# Recognizing a charged helical surface on a GAF domain

The site on this GAF domain-containing protein from Kineococcus posed a mixed chemical problem. Its helices displayed small nonpolar side chains among charged ones, so a binder had to cover the former without leaving the latter stripped of water and unpaired.

Target sequence: MPAAPAHRDEPRRLASLHELDVDATSADVELRALATDAARALGMPAALISMVDGDRQWFAARRGLGGVIGYDVAQTPREVSFCAHVVAAEHAIAVPDATHDQRFADNALVTGPEHLRAYAGAPILDGDGLPLGALCVLDREPRDLDETALAVLGELAASVSEVLRRHRSPRGGATGGPDRRA

Starting minibinder, 63 residues: SLEEFVEKYLEEYKKKRGDNPPFLKVLRKQLLDNGIENPEKFSRREILSKLVDWLVKKREEKQ

Computed backbone of the complex, before any changes:
Amino acid sequence: MPAAPAHRDEPRRLASLHELDVDATSADVELRALATDAARALGMPAALISMVDGDRQWFAARRGLGGVIGYDVAQTPREVSFCAHVVAAEHAIAVPDATHDQRFADNALVTGPEHLRAYAGAPILDGDGLPLGALCVLDREPRDLDETALAVLGELAASVSEVLRRHRSPRGGATGGPDRRA
Amino acid sequence: SLEEFVEKYLEEYKKKRGDNPPFLKVLRKQLLDNGIENPEKFSRREILSKLVDWLVKKREEKQ
Repeated sequence: MPAAPAHRDEPRRLASLHELDVDATSADVELRALATDAARALGMPAALISMVDGDRQWFAARRGLGGVIGYDVAQTPREVSFCAHVVAAEHAIAVPDATHDQRFADNALVTGPEHLRAYAGAPILDGDGLPLGALCVLDREPRDLDETALAVLGELAASVSEVLRRHRSPRGGATGGPDRRA
Repeated sequence: SLEEFVEKYLEEYKKKRGDNPPFLKVLRKQLLDNGIENPEKFSRREILSKLVDWLVKKREEKQ
């Protein structure tokens, strides 16, 4: 199955994403707390705040990723991103078992040693409603995804959006984090 | 504040799932069950923290 399509207003979306400044210590603390709460809310071992750039997704926060996919990384190619599908769709996506979902059954993270199965993600928006990425949770095991917990994930994603709005650079930063160009 | 938060939540909940119970009812019951008498006085972040705690408890009770 092909990667997610580009967003319908991709140039404007990317310009907005590149204005983020997530280096502030207070933003890191808040974002990590929100990712932790997402994992707790859905009872799943990993949570990410994934920002979907042009060629990659990079993680503004991550928790438990190594325990799910077998290694810890700050970014992946965009082509394997489930969060890129959230950005393209502009709404939350719940995937109880990726092997049974046409969008993801052939995704390298599902078919490969990473063994990704369950995913839920909710969009992170800028001040104009453009999707920048997603707050998501991941598991190597299939999960029954509770509708109340998914609704709480959406509210946590709205909180992530608010944190990021407070941390935008007037200089239009060329990088959105310390690791993106390395 | 709390009412705006819950109303937006219920709208999104209904659009995506169409199921019961309504999130507002669960939230208010959870806060009252934990001895919180005026949930409208709590910030959005405080309410979300309580909701997360409630979800954790609910899951543990099923195990």

The structures and outcomes described here are a model's predictions and have not been checked by experiment. All substitutions were in the binder, and each mutant was compared with the baseline, the best design up to that point.

## p.Leu55Ala/p.Arg59His

In the binder's third helix, Leu55 lay against target Ala41, Ala149 and Val152, while Arg59 hydrogen-bonded to the target backbone at Arg40 and Ala41. The mutant ranked lower and could not be placed reliably. Shorter side chains may have sacrificed nonpolar contact, polar reach or both.

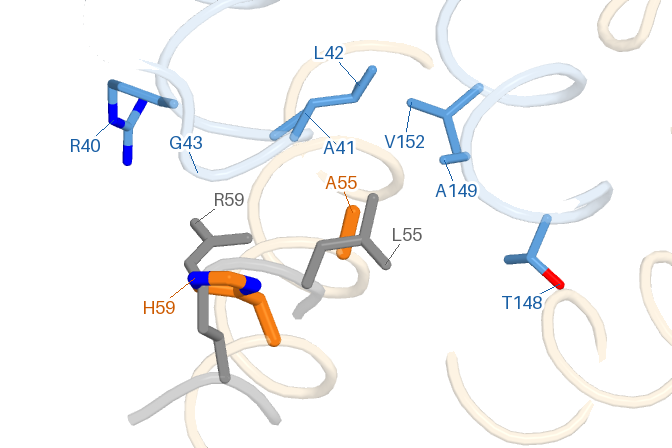
p.Leu55Ala/p.Arg59His near target Arg40, Ala41 and Val152, with old side chains gray, new ones orange and target residues blue. Throughout, dashed lines are the polar contacts of just the one model drawn; the text goes by what most predictions agree on, which may be fewer bonds.

## p.Arg44Lys/p.Arg45Leu

Earlier in that helix, Arg44 formed a salt bridge with target Glu155 and hydrogen-bonded to its backbone and to Ser159. Arg45 paired with target Asp37. The change was predicted to be neutral. In a shifted pose, Lys44 paired with target Glu162, while Leu45 only grazed the surface. New bonds from binder Tyr13 and Arg17 to Glu155 may have compensated.

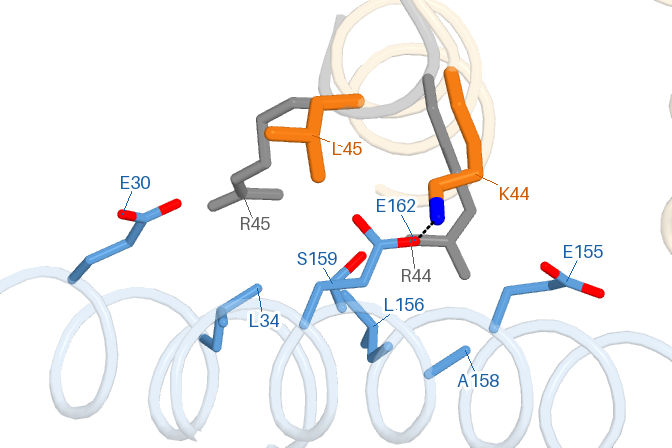
p.Arg44Lys/p.Arg45Leu near target Leu34, Glu155 and Glu162.

## p.Arg44Met/p.Arg45Leu

The same arginines, partners of target Glu155 and Asp37, both became uncharged. This mutant was predicted to bind more weakly and had no dependable pose. It differed from the preceding one only in methionine versus lysine, suggesting that charge at position 44 helped in this background.

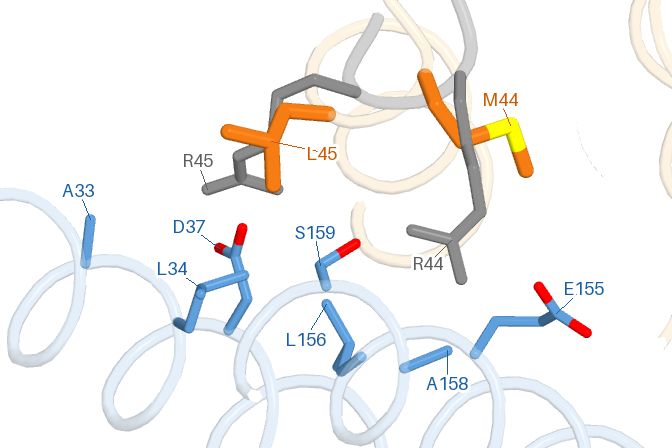
p.Arg44Met/p.Arg45Leu near target Asp37, Glu155 and Ser159.

## p.Asp19Asn/p.Val52Gln

Loop residue Asp19 had no stable partner, whereas Val52, in the third helix, rested on target Asp37, Arg40 and Ala41. The pair was predicted to be deleterious, and the complex was poorly defined. A longer, polar glutamine may have fitted badly, though its effect was not isolated.

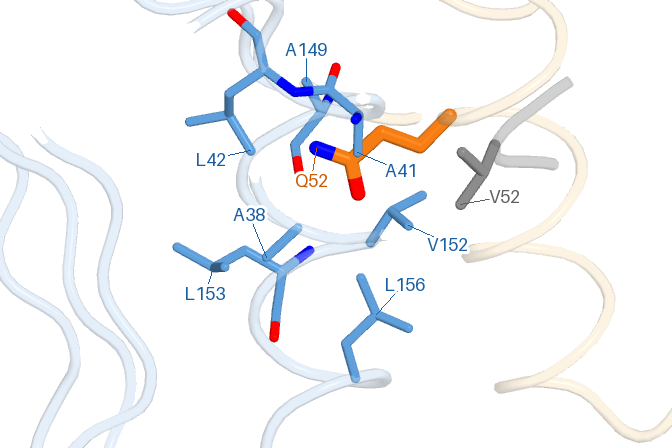
p.Val52Gln, overlaid on the earlier pose, near target Ala41, Val152 and Leu156.

## p.Arg44Trp/p.Leu48Trp

Tryptophans replaced Arg44, bonded to target Glu155 and Ser159, and Leu48, which lay one turn away against target Glu155 and Leu156. The design ranked lower, with no trustworthy binding mode. The bulky rings may have crowded the interface.

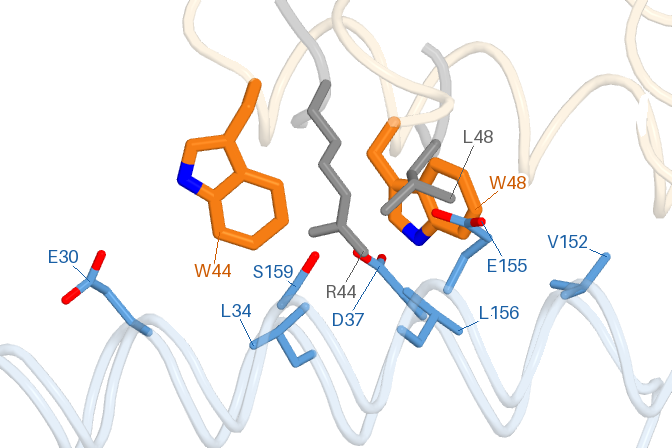
p.Arg44Trp/p.Leu48Trp near target Glu155, Leu156 and Ser159.

## p.Tyr9Trp/p.Val52Tyr

Tyr9, in the first helix, hydrogen-bonded to the target backbone at Ala151 and Val152, and Val52 touched target Asp37, Arg40 and Ala41. Weaker binding was predicted, and the pose was uncertain. Loss of the hydroxyl at position 9 or added bulk at 52 could have been responsible.

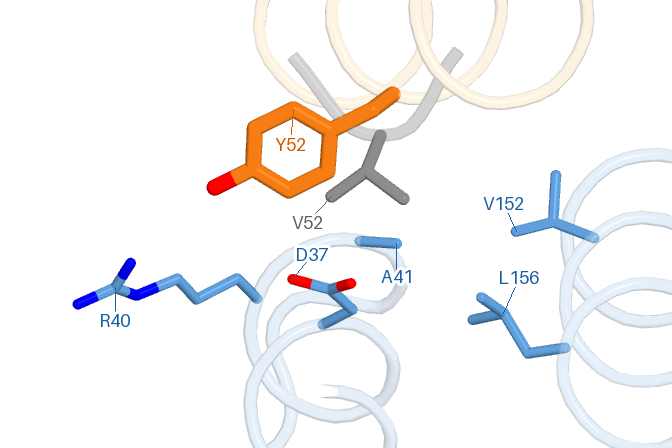
p.Val52Tyr near target Asp37, Arg40 and Ala41.

## p.Pro22His/p.Gly35Lys

Neither Pro22, in the second helix, nor Gly35, in a loop, touched the target consistently. The mutant was predicted to bind more tightly and became the baseline. His22 met target Glu147 and hydrogen-bonded to Thr148, while Lys35 stayed clear. The pose also shifted, bringing binder Tyr13, Val26 and Arg44 to target Glu155, Thr148 and Glu162, respectively. The gain may have come from this rearrangement rather than from histidine itself.

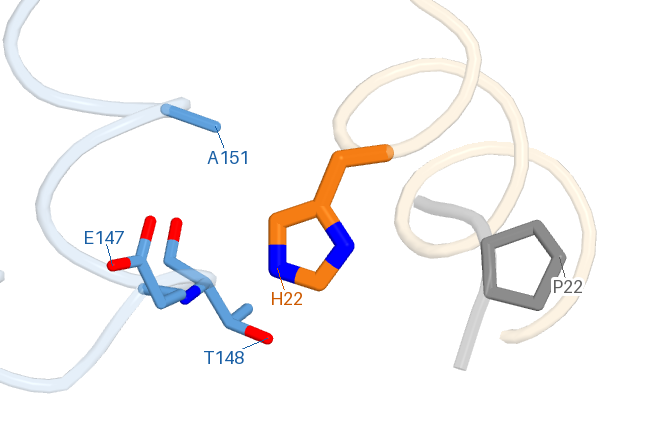
p.Pro22His near target Glu147, Thr148 and Ala151.

## p.Phe23Ala/p.Val26Ala

In the second helix, Phe23 covered target Ala151, Val152 and Glu155, and Val26 met target Thr148. The truncations were predicted to be neutral. Ala23 scarcely reached Ala151, but Ala26 kept its contact. Binder Leu27 moved onto Ala151 and Tyr9 replaced Tyr13 at Glu155, so neighbors apparently made up the loss.

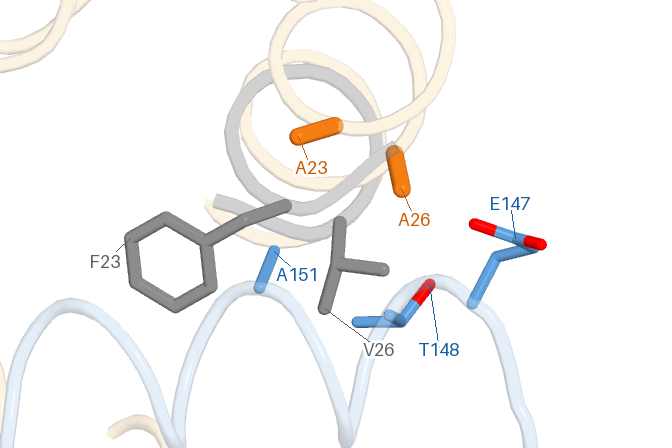
p.Phe23Ala/p.Val26Ala near target Thr148 and Ala151, with the old binder overlaid on the new pose.

## p.Phe23His/p.Val56Thr

Polar groups replaced Phe23, over target Ala151, Val152 and Glu155, and Val56, against target Arg40 in the third helix's footprint. The mutant ranked far lower and yielded no credible pose. Since alanine had been tolerated at position 23, the cost of burying polar atoms was a likelier cause than loss of the phenyl ring alone.

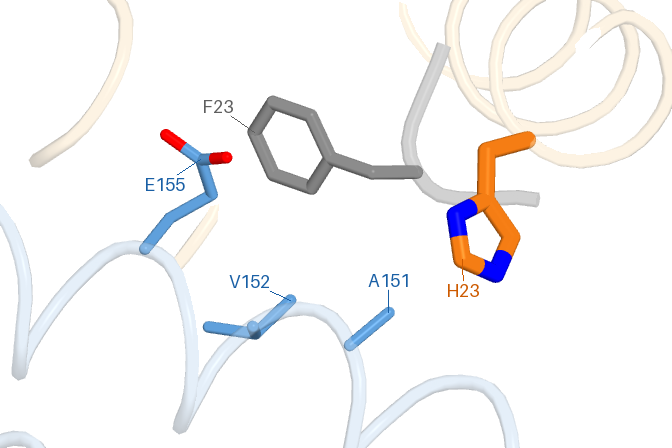
p.Phe23His, overlaid on the earlier pose, near target Ala151, Val152 and Glu155.

## p.Phe5Lys/p.His22Pro

Phe5, in the first helix, had no lasting target contact. His22, which touched target Glu147 and Thr148, reverted to proline. Much tighter binding was predicted, and this became the baseline. Pro22 still met Glu147, Lys5 found no partner, and binder Asn20 gained a hydrogen bond to target Glu155, although Leu55 and Arg59 lost some packing. These contacts hardly explained so large a gain. Proline may have stabilized the start of its helix, or lysine may have complemented the acidic target from a distance.

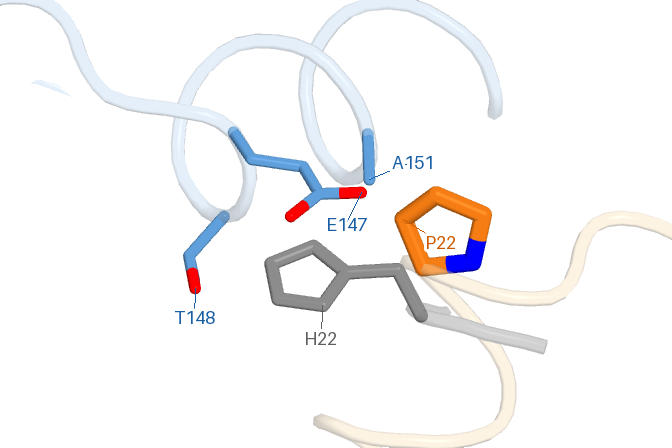
p.His22Pro near target Glu147, Thr148 and Ala151.

## p.Phe23Ile/p.Leu48Tyr

Phe23 still covered target Ala151, Val152 and Glu155, and Leu48 also leaned on Glu155. The pair was predicted to be strongly deleterious. Ile23 kept the same partners, while Tyr48 hydrogen-bonded to Glu155 and reached target Leu156 and Ser159. However, binder Asn20 lost its bond to Glu155 and Arg44 its bond to Ser159, suggesting that the existing polar network was disturbed.

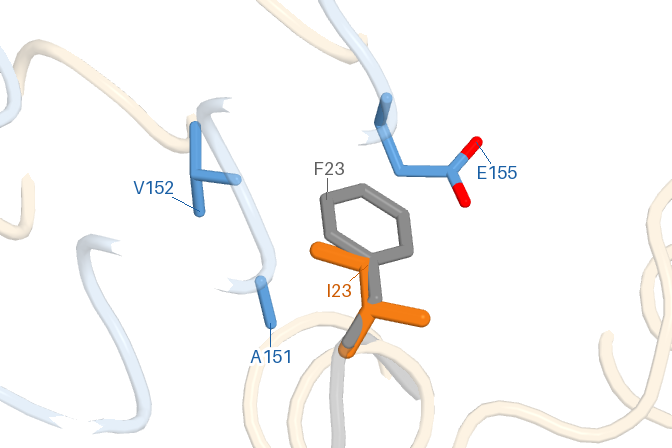
p.Phe23Ile near target Ala151, Val152 and Glu155.

## p.Asn20Lys/p.Arg44Leu

Loop residue Asn20 hydrogen-bonded to target Glu155, while Arg44 engaged target Glu155, Ser159 and Glu162. The mutant ranked about level with the baseline. Leu44 made no consistent contact, but binder Lys20 and Arg17 formed salt bridges with Glu155. Positive charge could apparently be supplied from other positions.

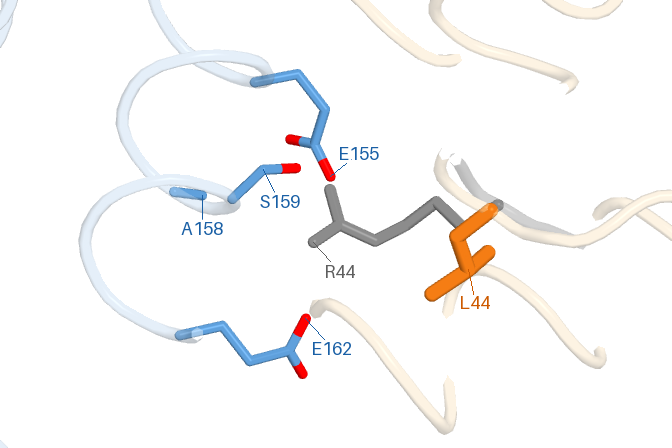
p.Arg44Leu near target Glu155, Ser159 and Glu162.

## p.Gln30Met/p.Lys57Glu

Gln30, in the second helix, and Lys57, in the third, both lacked steady target partners. Their replacement was predicted to be beneficial and was carried forward. Neither new residue engaged the target, so the contacts offered no explanation. An effect on the binder's own fold was possible.

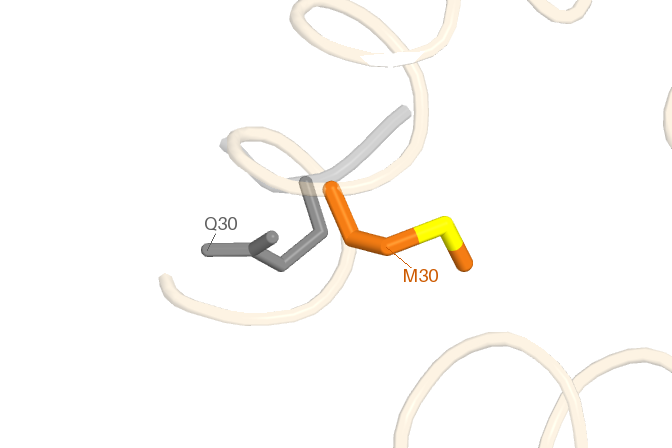
p.Gln30Met, with no target residue close enough to be drawn.

## p.Arg17His/p.Leu48Tyr

Arg17, in the first helix, now paired with target Glu162, and Leu48 rested on target Glu155. The mutant was predicted to bind more weakly. His17 only brushed Glu162. Tyr48 hydrogen-bonded to Glu155 and target Ser159, but binder Pro22, Phe23 and Arg44 lost contacts. Tyrosine had again added contacts in a lower-ranking design, though the lost salt bridge could also have been responsible.

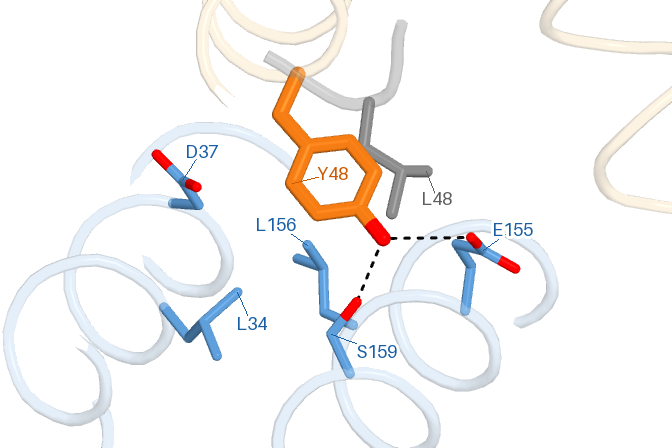
p.Leu48Tyr near target Leu34, Glu155 and Ser159.

## p.Leu55Met/p.Val56Ile

Leu55 spanned target Ala41 and Val152, and Val56 lay against target Arg40. These conservative substitutions ranked lower. Ile56 kept its partner, but Met55 retained only Val152, hinting that leucine's branched shape bridged the target helices better.

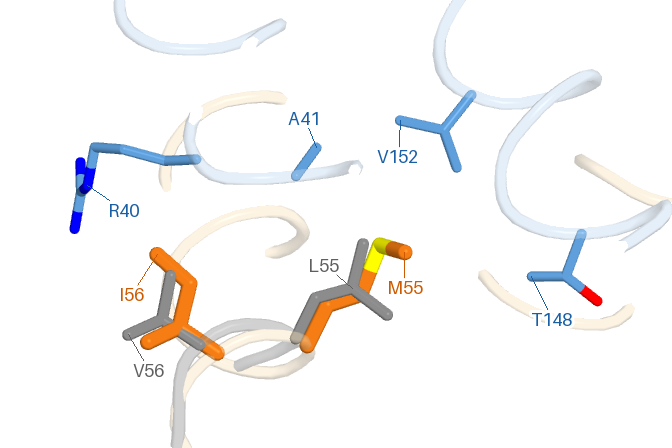
p.Leu55Met/p.Val56Ile near target Arg40, Ala41 and Val152.

## What the predictions favored

The best design carried p.Phe5Lys/p.Gln30Met/p.Gly35Lys/p.Lys57Glu. It ranked far higher than the start and had a confidently modelled interface, although none of its substituted residues steadily touched the target.

Final sequence: SLEEKVEKYLEEYKKKRGDNPPFLKVLRKMLLDNKIENPEKFSRREILSKLVDWLVEKREEKQ

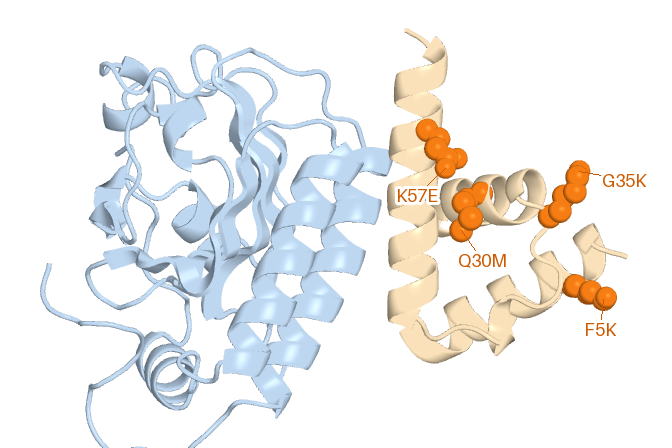
The final complex, with the target pale blue, the binder pale orange and side chains that differ from the start as orange spheres.

The predictions favored compact aliphatic side chains along the binder's third helix: Leu48 on target Glu155, Val52 and Val56 around target Arg40, and Leu55 across target Ala41 and Val152. Binder Phe23 covered target Ala151 and Val152, although alanine was tolerated there.

Around this center, the favored designs gave the target's acids donors or cations. Binder Tyr13, Asn20 and Arg44 served Glu155, Arg17 and Arg44 served Glu162, and Arg45 served Asp37. Binder Asp53 paired with target Arg40, and Arg59 bonded to the nearby backbone. Arg44 and Arg45 appeared replaceable when other cations compensated.

The predictions disfavored mutants with aromatic bulk at binder positions 48 or 52, polar groups at 23, 52 or 56, isoleucine at 23, or replacement of Leu55. Because substitutions came in pairs, these cautions applied to combinations rather than to single residues.